Interviewer: An isoleucine, the second of a pair, sits on the last strand of our target, a KARI N-terminal Rossmann domain-containing protein from Effusibacillus.

The target sequence is: MGDFAELKGKTVALLGYDNIAIEQAKKLRELGIKVIIGVREGWNEEAAKQDGFQVFNLHEAVAQADIIQVW

The starting antibody Fv is: VH: QVHLEESGGGLVKPGGSLRLSCVASGFPFSKKAMSWIRQAPGKGLEWLSYISRKGDKVSNADSMKGRFTISRDNARSSLYLQVHSLRVEDTAVYYCARVVRLFGSGNIFFLHWGQGTLVTVSS VL: QSALTQPPSASGTPGQRVTISCSGSSSNIGSNPVHWYQQLPGTAPKLLIYSDSLRHSGVPDRFSGSRSGTSASLAISGLRSEDEADYYCAALDVGTNEDVFGTGTKVTVL

Modelled complex:
């Protein structure tokens, strides 16, 4: 719980995705943290969109982020 | 278009003071952490200071403690560095930069840079 | 503030591959990802590579980065005259809790 307190009010970008990255995204969203997903164009983005996340290319995700996590 | 514009540099004698400014546009400045970095003529880059988006958390290089104060005015989209007790070795170009942080550590990188403002400390 | 060690210069002819080393310690590169900045003559630095190997927007794929142990490396393949610049690595040092830059490498295209 305390490990995520510093993320409150910030935009977190998860760069790359797999089932583990998406599960991390869902956990952060449950904690009320704004999460965006950064992936290469055309690569596995549809699963993240179906889970309700905004998806951007890597460049756009980094430009919006306060914090990034690389998977 | 993201733009960072530093100003307030100039020629100053040792022991003097300056206030450096950085005006931001093209991104939500009030939502982003910022840093100052400097570069002495012909030398490398030196990180000086970090300020959180709200201004409530500040981190300074040990070499700058007591003489440099970072601050921000989010209403004016402006970042400041107050420099006191200037020495000849403080002669440098001073850059402001937008910070992005890596999760799980204090590790950061500087996504956007201004063009810099020159401070020359000479008697 | 300690610095990460880079060779002062590197050179190649157009089309060649140039590598730039960045050497640190367990408290910086050994513990944290490395970032790279390019500084063209007379200009401000700009982000080139972040988090060891991710290219910033607009950076061609002939630039690549890697990190292993307490060292990192930037490679420029297909060297071009516009690559002539100073290159700096950077990382957090957990011992000092400060961001440290490398000493810088001037790349010359012959």
């Amino acid at each position: 719980m305390g490990d995520f307190a510093e993320l409150k009010g910030k935009t977190v970008a998860l760069l790359g995705y797999d089932n583990i990255a998406i599960e991390q995204a869902k956990k952060l969203r449950e904690l009320g943290i704004k999460v965006i997903i950064g992936v290469r164009e055309g690569w596995n983005e549809e699963a993240a969109k179906q889970d309700g996340f905004q998806v951007f290319n890597l460049h756009e995700a980094v430009a919006q982020a306060d914090i990034i996590q690389v998977w | 278009q993201v733009h960072l514009e530093e100003s307030g540099g100039g020629l100053v004698k040792p022991g003097g003071s300056l206030r450096l400014s950085c005006v931001a546009s093209g991104f939500p400045f009030s939502k982003k952490a910022m840093s100052w970095i400097r570069q002495a003529p012909g030398k490398g880059l030196e990180w000086l200071s970090y300020i959180s988006r709200k201004g409530d958390k500040v981190s300074n290089a040990d070499s700058m403690k007591g003489r440099f104060t970072i601050s921000r005015d989010n209403a004016r989209s402006s970042l400041y560095l107050q420099v006191h007790s200037l020495r000849v070795e403080d002669t440098a170009v001073y850059y402001c930069a937008r910070v992005v942080r890596l999760f799980g550590s204090g590790n950061i990188f500087f996504l956007h840079w201004g063009q810099g403002t020159l401070v020359t400390v000479s008697s | 503030q300690s610095a990460l060690t880079q060779p002062p210069s590197a050179s190649g002819t157009p089309g060649q591959r140039v590598t730039i080393s960045c050497s640190g310690s367990s408290s910086n590169i050994g513990s944290n990802p490395v970032h790279w900045y390019q500084q063209l003559p007379g200009t401000a630095p700009k982000l080139l590579i972040y988090s060891d190997s991710l290219r910033h927007s607009g950076v061609p794929d002939r630039f690549s980065g890697s990190r292993s142990g307490t060292s990192a490396s930037l490679a420029i393949s297909g060297l071009r005259s516009e690559d002539e610049a100073d290159y700096y690595c950077a990382a957090l040092d957990v011992g000092t809790n400060e961001d440290v830059f490398g000493t810088g490498t001037k790349v010359t295209v012959l």

How should we read its mutants?

Designer: Structures and outcomes alike are computed, not measured, and may be mistaken. HC and LC mark the antibody's heavy and light chains, each numbered sequentially.

Interviewer: What about LC Y to R at framework position 50, with S to Y at position 51 in CDR-L2?

Designer: That mutant scores below the start. Neither design has a reliable placement on the target, so contacts cannot explain why.

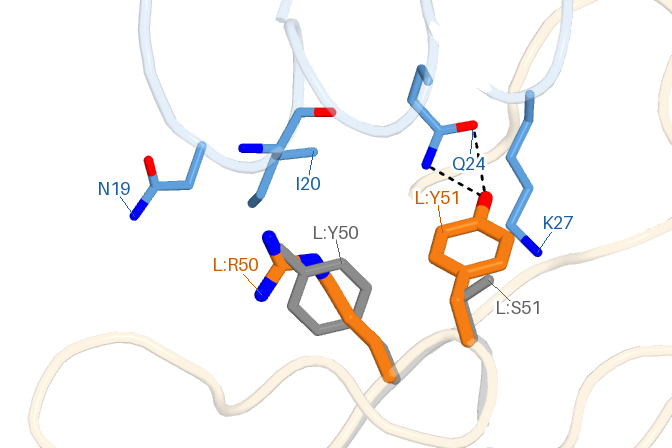
LC swaps at 50 and 51 near target N19, I20, Q24 and K27, with old side chains overlaid in gray, new ones orange and target residues blue. These views use one predicted model apiece and draw its polar contacts as dashes; the text counts only contacts that most of the models share.

Interviewer: And HC L to E at position 102 in CDR-H3, with LC S to D at position 51?

Designer: It also scores below the start. Both swaps add negative charge, but where they would meet the target is uncertain.

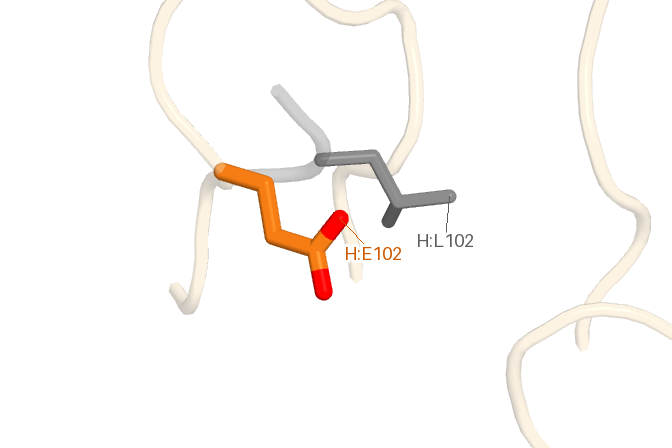
The HC swap at 102, overlaid, with no target residue close enough to draw.

Interviewer: HC L to Q at position 111 in CDR-H3, plus LC Y to D at position 50?

Designer: Again the mutant scores below the start. Both positions become more polar, with no dependable pose to interpret.

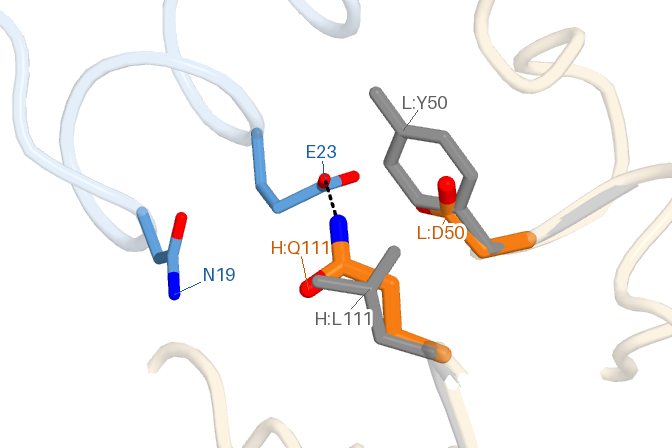
Swaps at LC 50 and HC 111, overlaid near target N19 and E23.

Interviewer: How about HC R to Y at position 98 in CDR-H3, with LC Y to M at position 50?

Designer: This scores below the start, which remains the best design so far. Its placement is still unresolved.

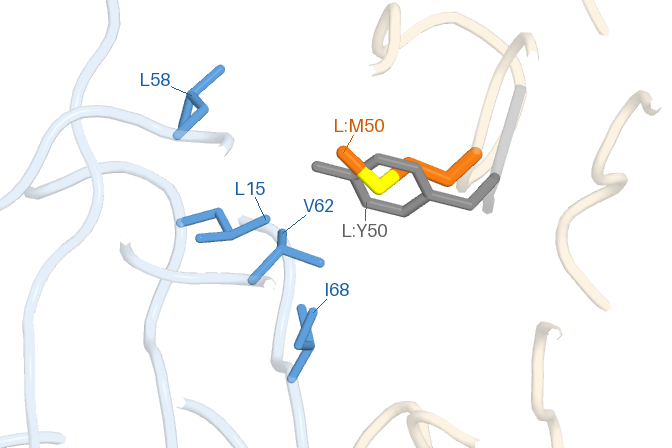
The LC swap at 50 near target L15, L58, V62 and I68.

Interviewer: HC R to Q at position 53 in CDR-H2, and F to L at position 103 in CDR-H3?

Designer: The pair scores above the start and carries forward. A credible pose appears, with HC Q53 against target K10. HC L103 nestles against target L7, I67 and Q69, and hydrogen-bonds backbone to backbone with I68. Removing a positive charge near target K10 may help, but neither swap is isolated.

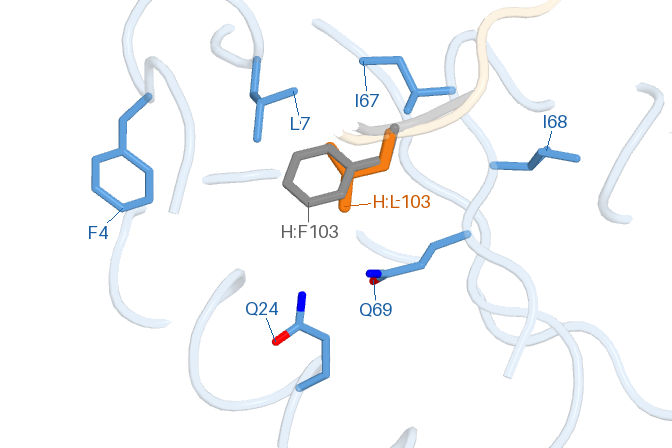
The HC swap at 103 near target L7, I67, I68 and Q69.

Interviewer: LC R to Q at position 55 in CDR-L2, with L to H at position 92 in CDR-L3?

Designer: It scores above the best design so far, and both swaps stay. LC Q55 grazes target H59, whereas the arginine had no lasting contact. LC position 92 has none before or after, so contacts explain little.

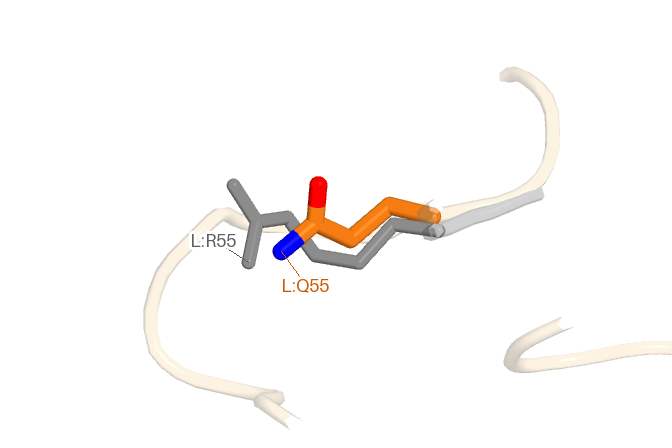
The LC swap at 55, with no target residue close enough to draw.

Interviewer: What of HC G to N at position 106 in CDR-H3, and LC D to Q at position 99 in CDR-L3?

Designer: This scores above the previous mutant and becomes the best design so far. Neither position steadily touches the target in either version, leaving the gain unexplained.

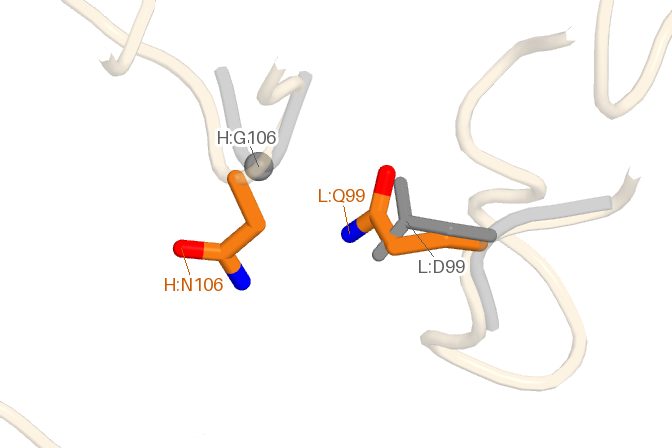
Swaps at HC 106 and LC 99, with no target residue in drawing range.

Interviewer: Within CDR-H3, HC V to I at position 100 and F to V at position 109?

Designer: The mutant scores far below the best design so far. HC V100 touches target I68, while isoleucine also reaches A65, D66 and I67. HC F109 covers target V62 and I68, and valine loses both, though HC L111 now settles on V62. Losing the ring's hydrophobic cover plausibly outweighs the added contacts.

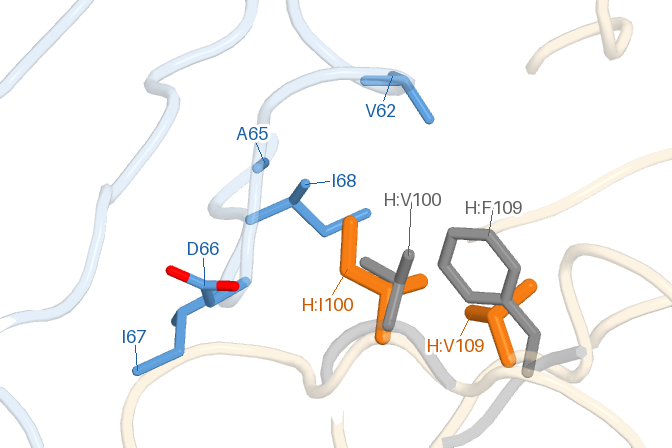
HC swaps at 100 and 109 near target V62, A65, D66, I67 and I68.

Interviewer: And HC L to I at position 102, with L to Q at position 103?

Designer: That falls far below the best design so far. HC position 102 still touches target I68, and HC Q103 keeps leucine's contacts while adding a hydrogen bond to target Q69. However, HC V100 loses its packing against target I68, and HC R101 against I67. A polar amide among hydrophobic neighbors, or isoleucine's different branching, may disturb the loop.

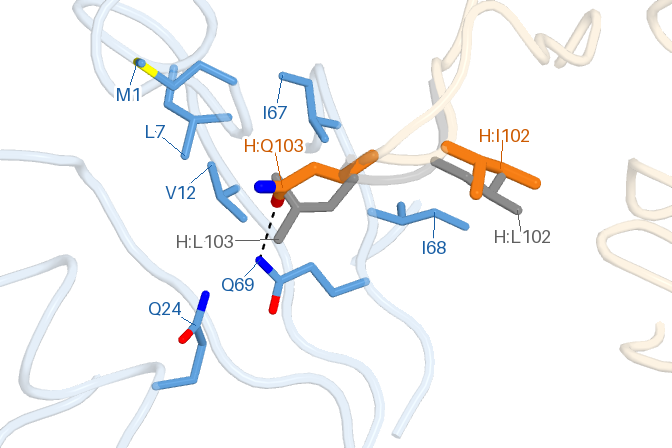
HC swaps at 102 and 103 near target L7, I67, I68 and Q69.

Interviewer: HC L to N at position 111, with LC Y to F at position 50?

Designer: It scores far below the best design so far. HC position 111 still only brushes target V62 and A63. LC F50 retains tyrosine's contacts with target V62 and I68 and adds L15. Elsewhere, HC R98 loses its hydrogen bonds to the backbone of target A63 and A65, while HC K32 gains one to A65. The lost bonds may be the cost, and either swap could be responsible.

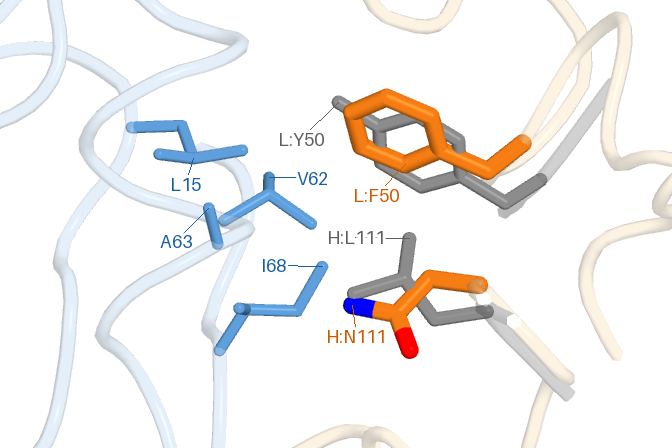
Swaps at LC 50 and HC 111 near target L15, V62, A63 and I68.

Interviewer: What about HC K to L at position 32 in CDR-H1, and LC S to T at position 57 in CDR-L2?

Designer: Together they score below the best design so far. Leucine cannot make HC K32's salt bridge with target D66 or its hydrogen bond to the Q64 backbone. That loss seems to outweigh the gains: LC T57 stays against target H59 and adds a hydrogen bond, HC Q53 bonds to target D66, and HC L111 leans on target V62.

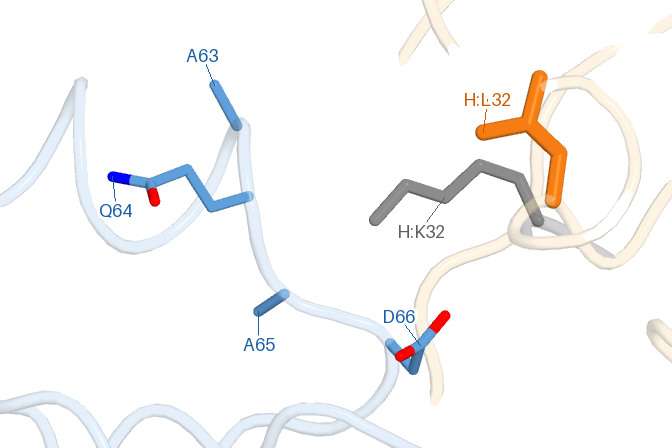
The HC swap at 32 near target A63, Q64, A65 and D66.

Interviewer: LC S to F at position 51, and S to D at position 57?

Designer: This scores about level with the best design so far and is not kept. LC F51 rests on target V70, which serine only skims, and LC D57 stays against target H59. The extra packing brings no clear predicted benefit in this pair.

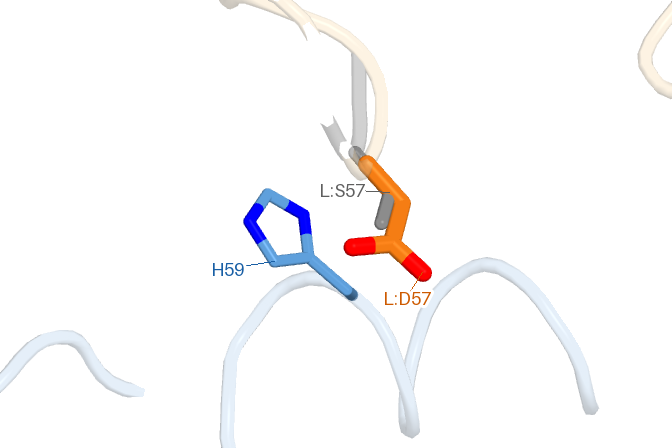
The LC swap at 57 beside target H59.

Interviewer: HC G to N at position 104 in CDR-H3, with LC S to D at position 51?

Designer: The result is far below the best design so far. HC position 104 loses its faint touch on target M1, and LC D51 lies more firmly against target V70 than serine does. A charge against valine may be costly, or the loop may need glycine's flexibility.

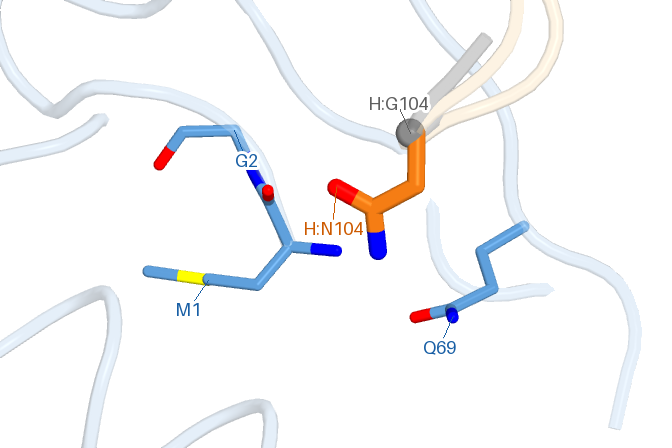
The HC swap at 104 near target M1, G2 and Q69.

Interviewer: And HC L to F at position 103, with LC H to Y at position 92?

Designer: It scores about the same as the best design so far, which stands. The restored phenylalanine makes leucine's contacts, and LC position 92 still has no steady partner. This suggests either hydrophobic side chain suits HC position 103.

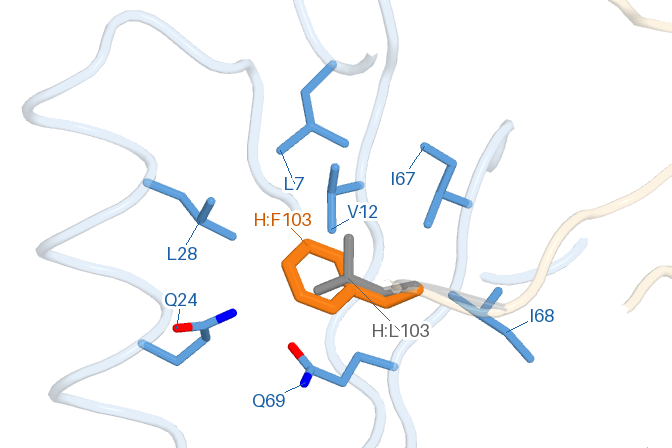
The HC swap at 103 near target L7, I67, I68 and Q69.

Interviewer: HC K to R at position 32, and L to Y at position 111?

Designer: That roughly ties the best design so far, and neither swap is kept. HC R32 preserves lysine's bonds and also lies against target Q64, consistent with positive charge mattering here. HC Y111 presses on target V62 and A63, which leucine only brushes, but HC F109 leaves V62, perhaps cancelling the gain.

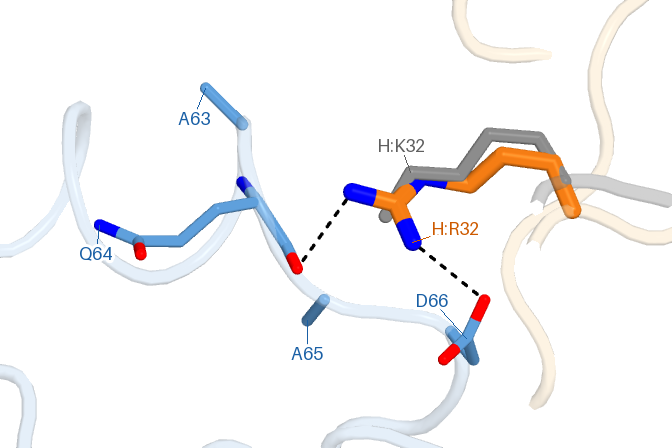
The HC swap at 32 near target A63, Q64, A65 and D66.

Interviewer: In CDR-H3, HC R to N at position 101, with G to F at position 104?

Designer: The mutant scores below the best design so far. HC N101 keeps the backbone hydrogen bonds with target D66 and I68, but loses arginine's salt bridge to E6, its packing on I67 and its closeness to positively charged K10. HC F104 meets target G2 and F4, where glycine grazes M1, and HC K57 now pairs with target E6. These gains apparently do not offset losing the arginine, the glycine or both.

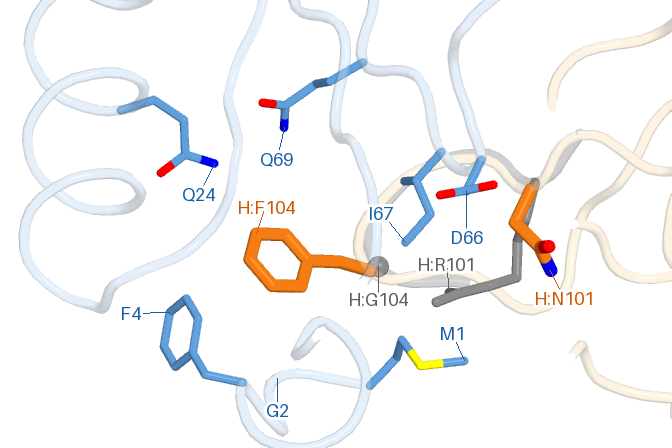
HC swaps at 101 and 104 near target M1, G2, F4, D66 and I67.

Interviewer: Which design is best overall?

Designer: The one carrying HC Q53, L103 and N106 with LC Q55, H92 and Q99. It scores far above the start, with moderate confidence in its predicted interface.

Its sequence is: VH: QVHLEESGGGLVKPGGSLRLSCVASGFPFSKKAMSWIRQAPGKGLEWLSYISQKGDKVSNADSMKGRFTISRDNARSSLYLQVHSLRVEDTAVYYCARVVRLLGSNNIFFLHWGQGTLVTVSS VL: QSALTQPPSASGTPGQRVTISCSGSSSNIGSNPVHWYQQLPGTAPKLLIYSDSLQHSGVPDRFSGSRSGTSASLAISGLRSEDEADYYCAAHDVGTNEQVFGTGTKVTVL

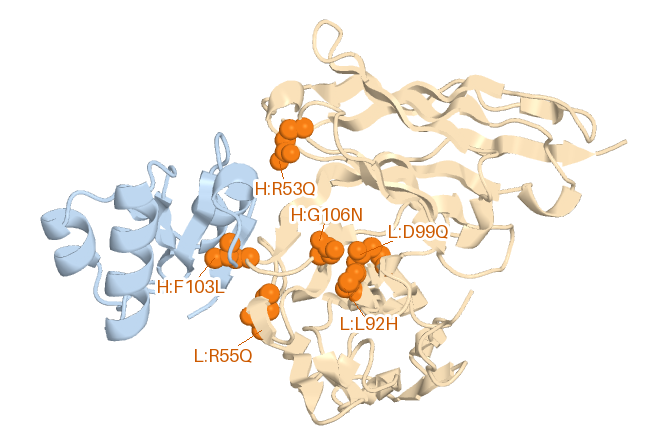
The final complex, with the target pale blue, the binder pale orange and side chains that differ from the start as orange spheres.

Interviewer: So what does this target want from a binder?

Designer: The predictions favor a loop that pairs with the target's backbone at D66 and I68, here through HC R101 and L103. They favor hydrophobic cover over target I68, from HC V100 and L102 and the rings of HC F109 and LC Y50, with leucine or phenylalanine at HC position 103.

Around that core, they favor lysine or arginine at HC position 32 for target D66, HC R101 for target E6, and HC R98 for the backbone of target A63 and A65. At the rim, neutral HC Q53 meets target K10, while LC L54 and S57 meet target V70 and H59.

They disfavor removing those positive anchors, shrinking HC F109, making HC position 103 polar, replacing HC G104 or LC Y50, and putting aspartate at LC position 51. Because the swaps come in pairs, each warning is an inference.